Scientist: This site on a NUDIX hydrolase from Halorhodospira mixes acidic and basic side chains with exposed hydrophobic ones. How does a nanobody cover the oily patches without stranding a charge?

The target is: MPRAAAGTACCPEALRARLMGRAWPERGWRRSPGSPVPAAVLIALLEPQGASRILLTRRAGGLRDHPGQVSFPGGRVDPGDPTPEATALREAHEEVGLDPGVVHILGRLGRYHTGTGFVIQPVVAAVREPVAWSPCEGEVEAVFELPLERLREGRVDGEVRVPDPLGRVQRFPAMIHQEQLIWGATAGMLWQLREALQGIG

The starting nanobody is: QVQLVESGGGLVQPRGSLRLSCAASGFDIDDYVLSWYRQAPGKEREMVSTILGEGKVTNYSDSVKGRFTISRDNAKNTVYLHMNSLKPEDTAVYYCNALNETSSPWGQGTQVTVSS

Predicted starting complex, target first:
Amino acid sequence: MPRAAAGTACCPEALRARLMGRAWPERGWRRSPGSPVPAAVLIALLEPQGASRILLTRRAGGLRDHPGQVSFPGGRVDPGDPTPEATALREAHEEVGLDPGVVHILGRLGRYHTGTGFVIQPVVAAVREPVAWSPCEGEVEAVFELPLERLREGRVDGEVRVPDPLGRVQRFPAMIHQEQLIWGATAGMLWQLREALQGIG
Amino acid sequence: QVQLVESGGGLVQPRGSLRLSCAASGFDIDDYVLSWYRQAPGKEREMVSTILGEGKVTNYSDSVKGRFTISRDNAKNTVYLHMNSLKPEDTAVYYCNALNETSSPWGQGTQVTVSS
Repeated sequence: MPRAAAGTACCPEALRARLMGRAWPERGWRRSPGSPVPAAVLIALLEPQGASRILLTRRAGGLRDHPGQVSFPGGRVDPGDPTPEATALREAHEEVGLDPGVVHILGRLGRYHTGTGFVIQPVVAAVREPVAWSPCEGEVEAVFELPLERLREGRVDGEVRVPDPLGRVQRFPAMIHQEQLIWGATAGMLWQLREALQGIG
Repeated sequence: QVQLVESGGGLVQPRGSLRLSCAASGFDIDDYVLSWYRQAPGKEREMVSTILGEGKVTNYSDSVKGRFTISRDNAKNTVYLHMNSLKPEDTAVYYCNALNETSSPWGQGTQVTVSS
């Protein structure tokens, strides 16, 4: 008898309907005046037979910038990108070798406003084929996959508190999985994905 | 001015112990993810240990688990790394880092040398 793993699979059609069926709230920092830099990330649900996993990357060792930060593949919108989906697919291909031809776009979550002046459009997708990763040297130190079950558990390992100029405190959940620290914008987008997955599967 | 200043490095014998300190000024460490990194000559900077801002949730690289302990003293605005059972492989410059969404200040580093 195969053991059923409740909550470990994703139904892409149901998730697509959920993503299309409501407006997802924007999250992150209140925007400062100025020129927001548009960006997109790919939230790829890797669905070979069995349990679903979420594609993540770890940033190459940095000098001044967030070294070892865990994030989704993604980057700035280029002038030639017609949509945020195009940006997310181009960046994932460049960073980890993910062929756009095996990626099935499901929809969007709410934009995330970073404290560094970016506005990120999360693009949710399914990948049904096994993929061999090819991390881009100098940009991506490692590729790893977060089990969907770990996200569905909803266990927060800690919080980072960030006061705004008005004295209000924003709280960001933090997760540790296999020595990888996941927090900030990445955790925020993962938590909204968790909301979208509620009651599916 | 936002600063992190490491201290406590030095020359130590194998199996010895050392305590590194990282004093922060210009900001409150309560709101940051605090980490120690190290860089040996000719190698990439690598994570040693991390401690989350509110809790005692800690994380360690496999190479130091069971030997090193990270801690913080918010009243002194300082993070510590207690290093025990030191090995020649632990020889490196050790850096303190504080991270939130908007900034990632680094210290200037402190040299730890474990003689063979």

Colleague: We can compare edits to the binder, though all structures and binding effects here are computed, not measured. Numbering runs sequentially along each chain, without an antibody scheme.

Scientist: Take G53Y. Gly53, in CDR2, only grazes the target's Glu159.

Colleague: It is predicted to be harmful. No reliable pose emerges, but the loop may need glycine's flexibility or lack room for a ring.

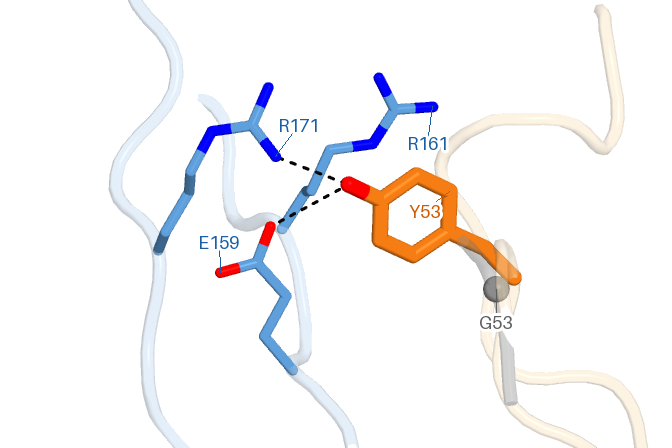
G53Y near target Glu159 and Arg161, with the old side chain gray, the new one orange and target residues blue. Each close-up shows one of several predicted models, with close polar atoms joined by dashes; the text follows the consensus of the predictions, so the two can differ.

Scientist: And N59Y/S103T? Asn59, in CDR2, lies against target Ile176 and Glu179, hydrogen bonding to the latter's backbone. Ser103, in CDR3, brushes target His66.

Colleague: The pair comes out behind in the prediction, with its placement uncertain. Losing that hydrogen bond could matter, but either edit might be responsible.

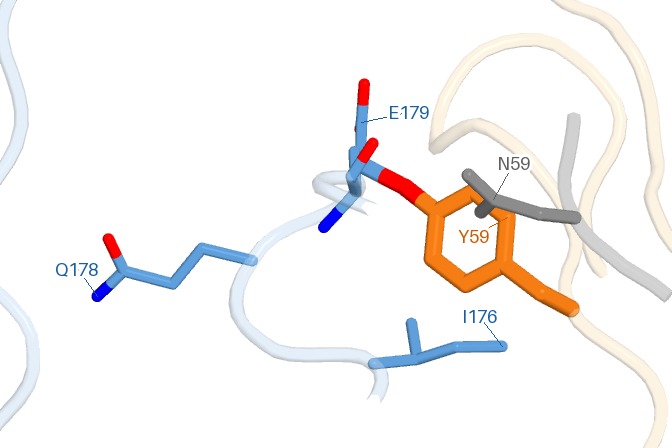
N59Y beside target Ile176 and Glu179.

Scientist: What about D31Y/V57R? Asp31, in CDR1, forms a salt bridge with target Arg161 and touches Pro163. Val57, in CDR2, rests on target Asp157.

Colleague: Predicted binding is reduced. There is no trustworthy pose, and this design alone cannot separate the edits.

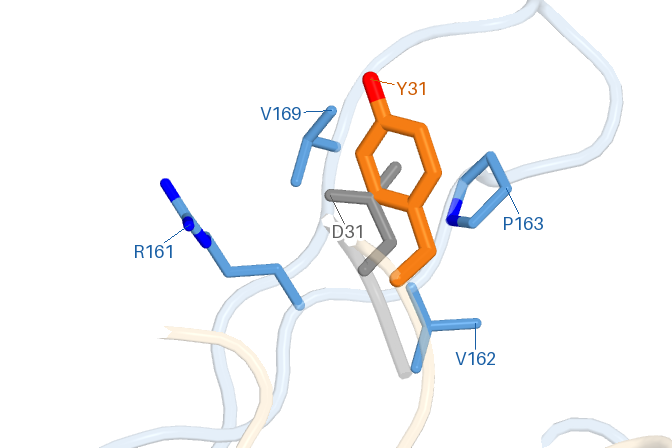
D31Y near target Arg161 and Pro163.

Scientist: V33T/L52M? Val33, in CDR1, contacts target Val160 and Leu181, while Leu52, in CDR2, contacts target Gly158 and Leu181.

Colleague: Together they are expected to hurt. The geometry is unresolved, but threonine adds polarity and methionine changes shape, so either could disturb this hydrophobic patch.

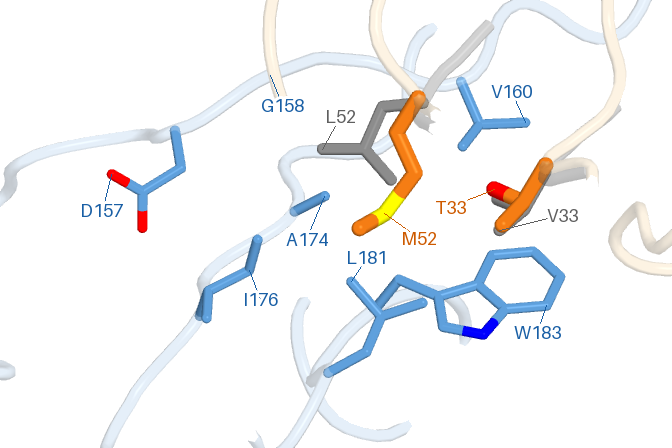
V33T/L52M laid onto the earlier design's pose, near target Gly158, Val160 and Leu181.

Scientist: Suppose that same leucine, over target Gly158 and Leu181, gets L52K.

Colleague: That is predicted to weaken binding. No dependable pose results, though a charge would plausibly be costly against a nonpolar surface.

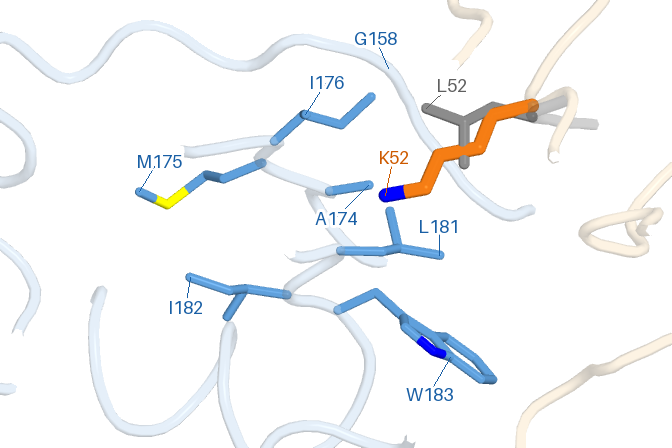
L52K laid onto the earlier design's pose, near target Gly158 and Leu181.

Scientist: How about E101V/S104Y, in CDR3? Glu101 hydrogen bonds to target Trp29, Tyr112 and the Ala185 backbone, and also meets Phe172, Trp183 and Gly184. Ser104 skims target Arg64, His66 and Pro67.

Colleague: The combination is predicted to be harmful, and its pose is uncertain. Branched valine might fit poorly, or tyrosine might crowd the target loop.

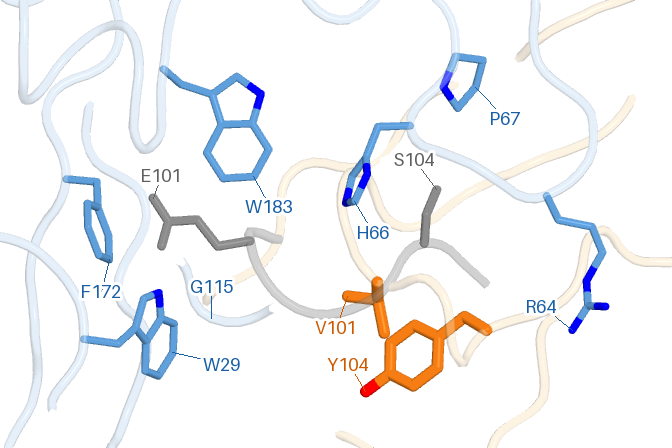
E101V/S104Y laid onto the earlier design's pose, near target Trp29, His66 and Trp183.

Scientist: And E101D, at that same glutamate among the target's aromatic rings?

Colleague: It comes out behind in the prediction, without a convincing pose. Perhaps aspartate still brings a charge into the pocket but is too short to reach the hydrogen-bond partners.

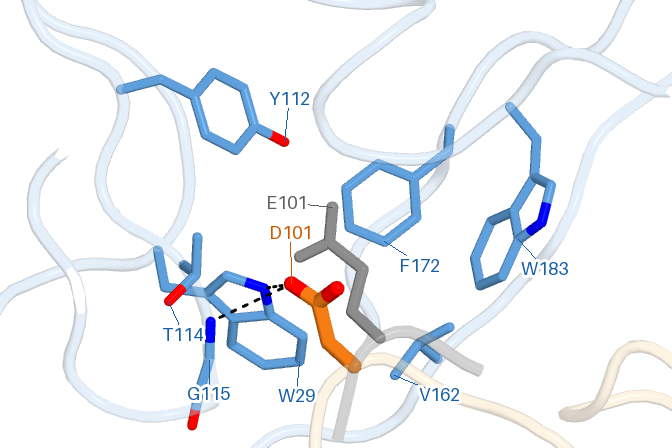
E101D among target Trp29, Tyr112, Phe172 and Trp183.

Scientist: D31N/S103T changes the aspartate paired with target Arg161 and the serine near target His66. What happens?

Colleague: Predicted binding is about unchanged. That hints the salt bridge is dispensable, although the pose is too doubtful to say more.

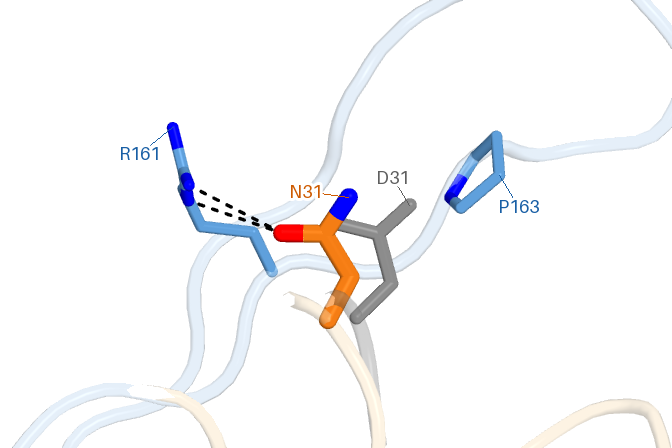
D31N beside target Arg161 and Pro163.

Scientist: What does N59E do, where asparagine meets target Ile176 and the Glu179 backbone?

Colleague: It is expected to hurt. The placement is unclear, but glutamate cannot donate asparagine's hydrogen bond and may repel Glu179.

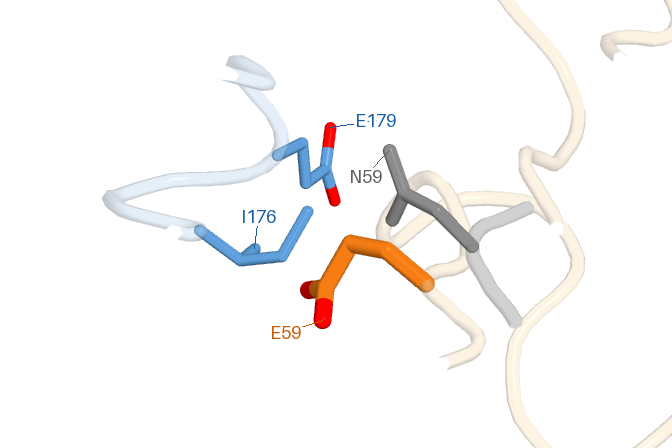
N59E beside target Ile176 and Glu179.

Scientist: Consider E54M. Glu54, in CDR2, forms a salt bridge with target Arg161 but sits near the like-charged Glu159.

Colleague: It is predicted to be harmless, with no clear gain. Methionine still lies against Arg161, which now pairs with binder Asp30, and binder Val33 reaches target Trp183. Losing an attraction and a repulsion may roughly cancel.

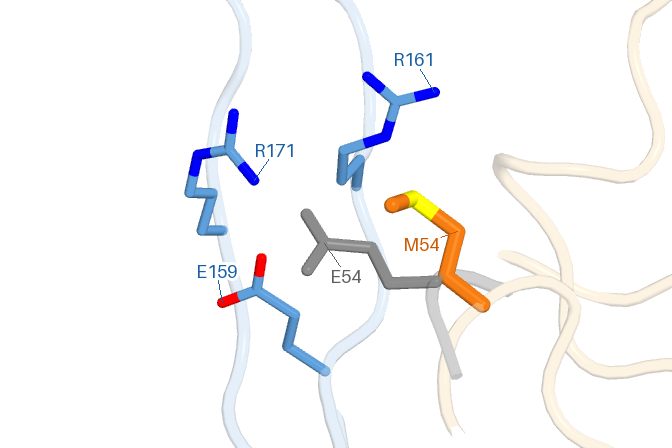
E54M near target Glu159 and Arg161.

Scientist: And T102Q? Thr102, in CDR3, sits against target Trp29 and Gly115.

Colleague: Predicted binding is essentially unchanged. Glutamine keeps both contacts, suggesting some tolerance here, and binder Asp30 again pairs with target Arg161. The starting sequence remains the best design so far.

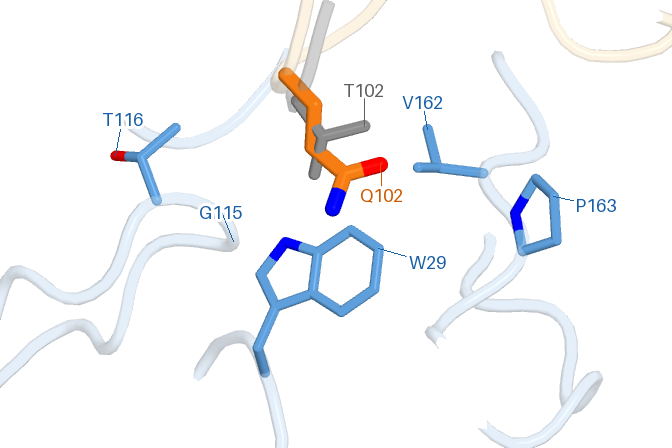
T102Q beside target Trp29 and Gly115.

Scientist: What about D31Y alone, replacing the aspartate on target Arg161 and Pro163?

Colleague: It is predicted to strengthen binding and becomes the best design so far. Tyrosine lies against both residues, probably offering them a broader surface, while binder Asp30 supplies the salt bridge. Binder Val33 also reaches target Trp183, and binder Glu101 bonds to the target's Gly115 backbone. This points to V57R as the problem in the earlier pair.

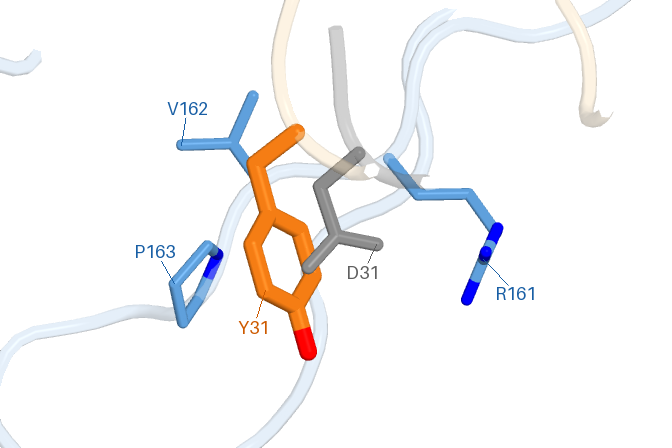
D31Y beside target Arg161 and Pro163.

Scientist: With Tyr31 in place, what does L52P do to the leucine covering target Gly158 and Leu181?

Colleague: Predicted binding is sharply reduced, and no credible pose remains. Proline may both distort the backbone and remove leucine's hydrophobic reach.

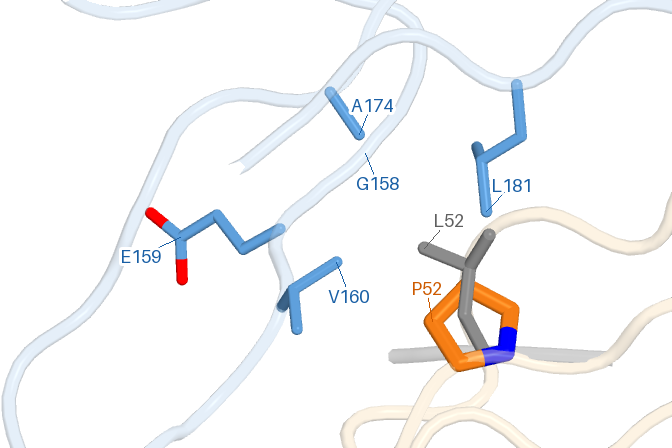
L52P near target Gly158 and Leu181.

Scientist: And E54K, at the glutamate paired with target Arg161?

Colleague: It is predicted to weaken binding. The pose is unreliable, but since neutral methionine is tolerated, repulsion from Arg161 seems likelier than the lost salt bridge alone.

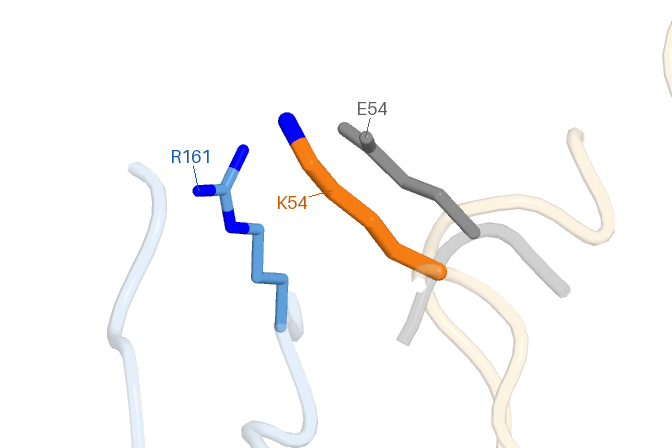
E54K beside target Arg161.

Scientist: How does L99D fare? Leu99, in CDR3, rests on target His66 and Trp183.

Colleague: It comes out far ahead in the prediction and is now the best design so far. Aspartate keeps both contacts and hydrogen bonds to His66, which probably suits a polar partner. Binder Arg45, Asn97 and Asn100 gain contacts with target Gly61, Pro67 and Val162, respectively. Binder Asn59 loses target Ile176, and binder Ser104 loses its bond to the target's Arg64 backbone, so the benefit may reflect a wider shift.

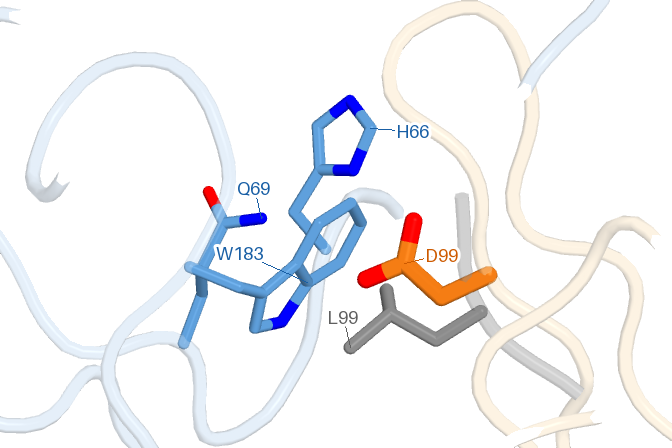
L99D near target His66 and Trp183.

Scientist: Keeping Tyr31 and Asp99, what about V57L/E101A? Val57 now touches target Ile176. Glu101 contacts target Trp29 and Phe172, hydrogen bonding to Trp29 and the Ala185 backbone.

Colleague: The pair is predicted to be helpful and is kept. Leucine spans target Asp157 and Ile176, and alanine sits against target Phe172 and Trp183. Binder Leu52, Asn59 and Trp106 add contacts with target Glu159, Ile176 and Arg64, respectively. Longer reach at 57 or shedding a charge at 101 could explain it, but neither edit is isolated.

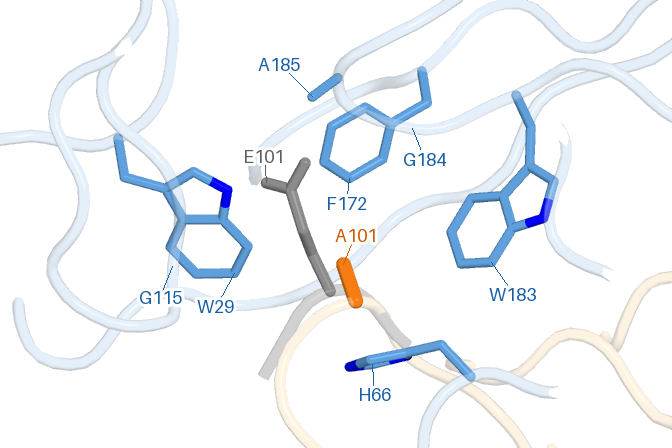
E101A near target Trp29, Phe172 and Trp183.

Scientist: Which design is best overall?

Colleague: The one carrying D31Y/V57L/L99D/E101A, which comes out far ahead of the start in the prediction, with a confidently modelled interface.

Its sequence is: QVQLVESGGGLVQPRGSLRLSCAASGFDIDYYVLSWYRQAPGKEREMVSTILGEGKLTNYSDSVKGRFTISRDNAKNTVYLHMNSLKPEDTAVYYCNADNATSSPWGQGTQVTVSS

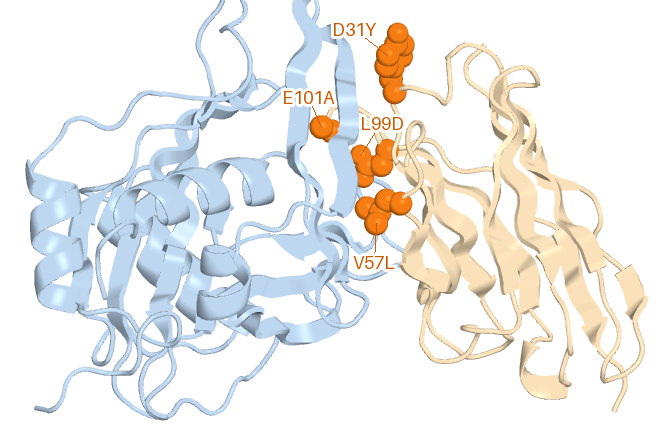
The final complex, with the target pale blue, the binder pale orange and side chains that differ from the start as orange spheres.

Scientist: So what does this target want from a binder?

Colleague: The predictions favor an aromatic ring at binder position 31 against target Arg161 and Pro163, and a short hydrogen-bond acceptor at 99 for target His66. They favor hydrophobic Val33 and Leu52 around target Val160, and Asn59 bonding to the target's Glu179 backbone. Leu57 and a small, uncharged Ala101 are supported as a pair. Framework Tyr37, Arg45 and Trp106, though never varied, hold the target stretch from Gly61 to Pro67.

Binder positions 54 and 102 allow some latitude. The predictions disfavor lysine or proline at 52, tyrosine at 53, lysine at 54, glutamate at 59, aspartate at 101 and probably arginine at 57.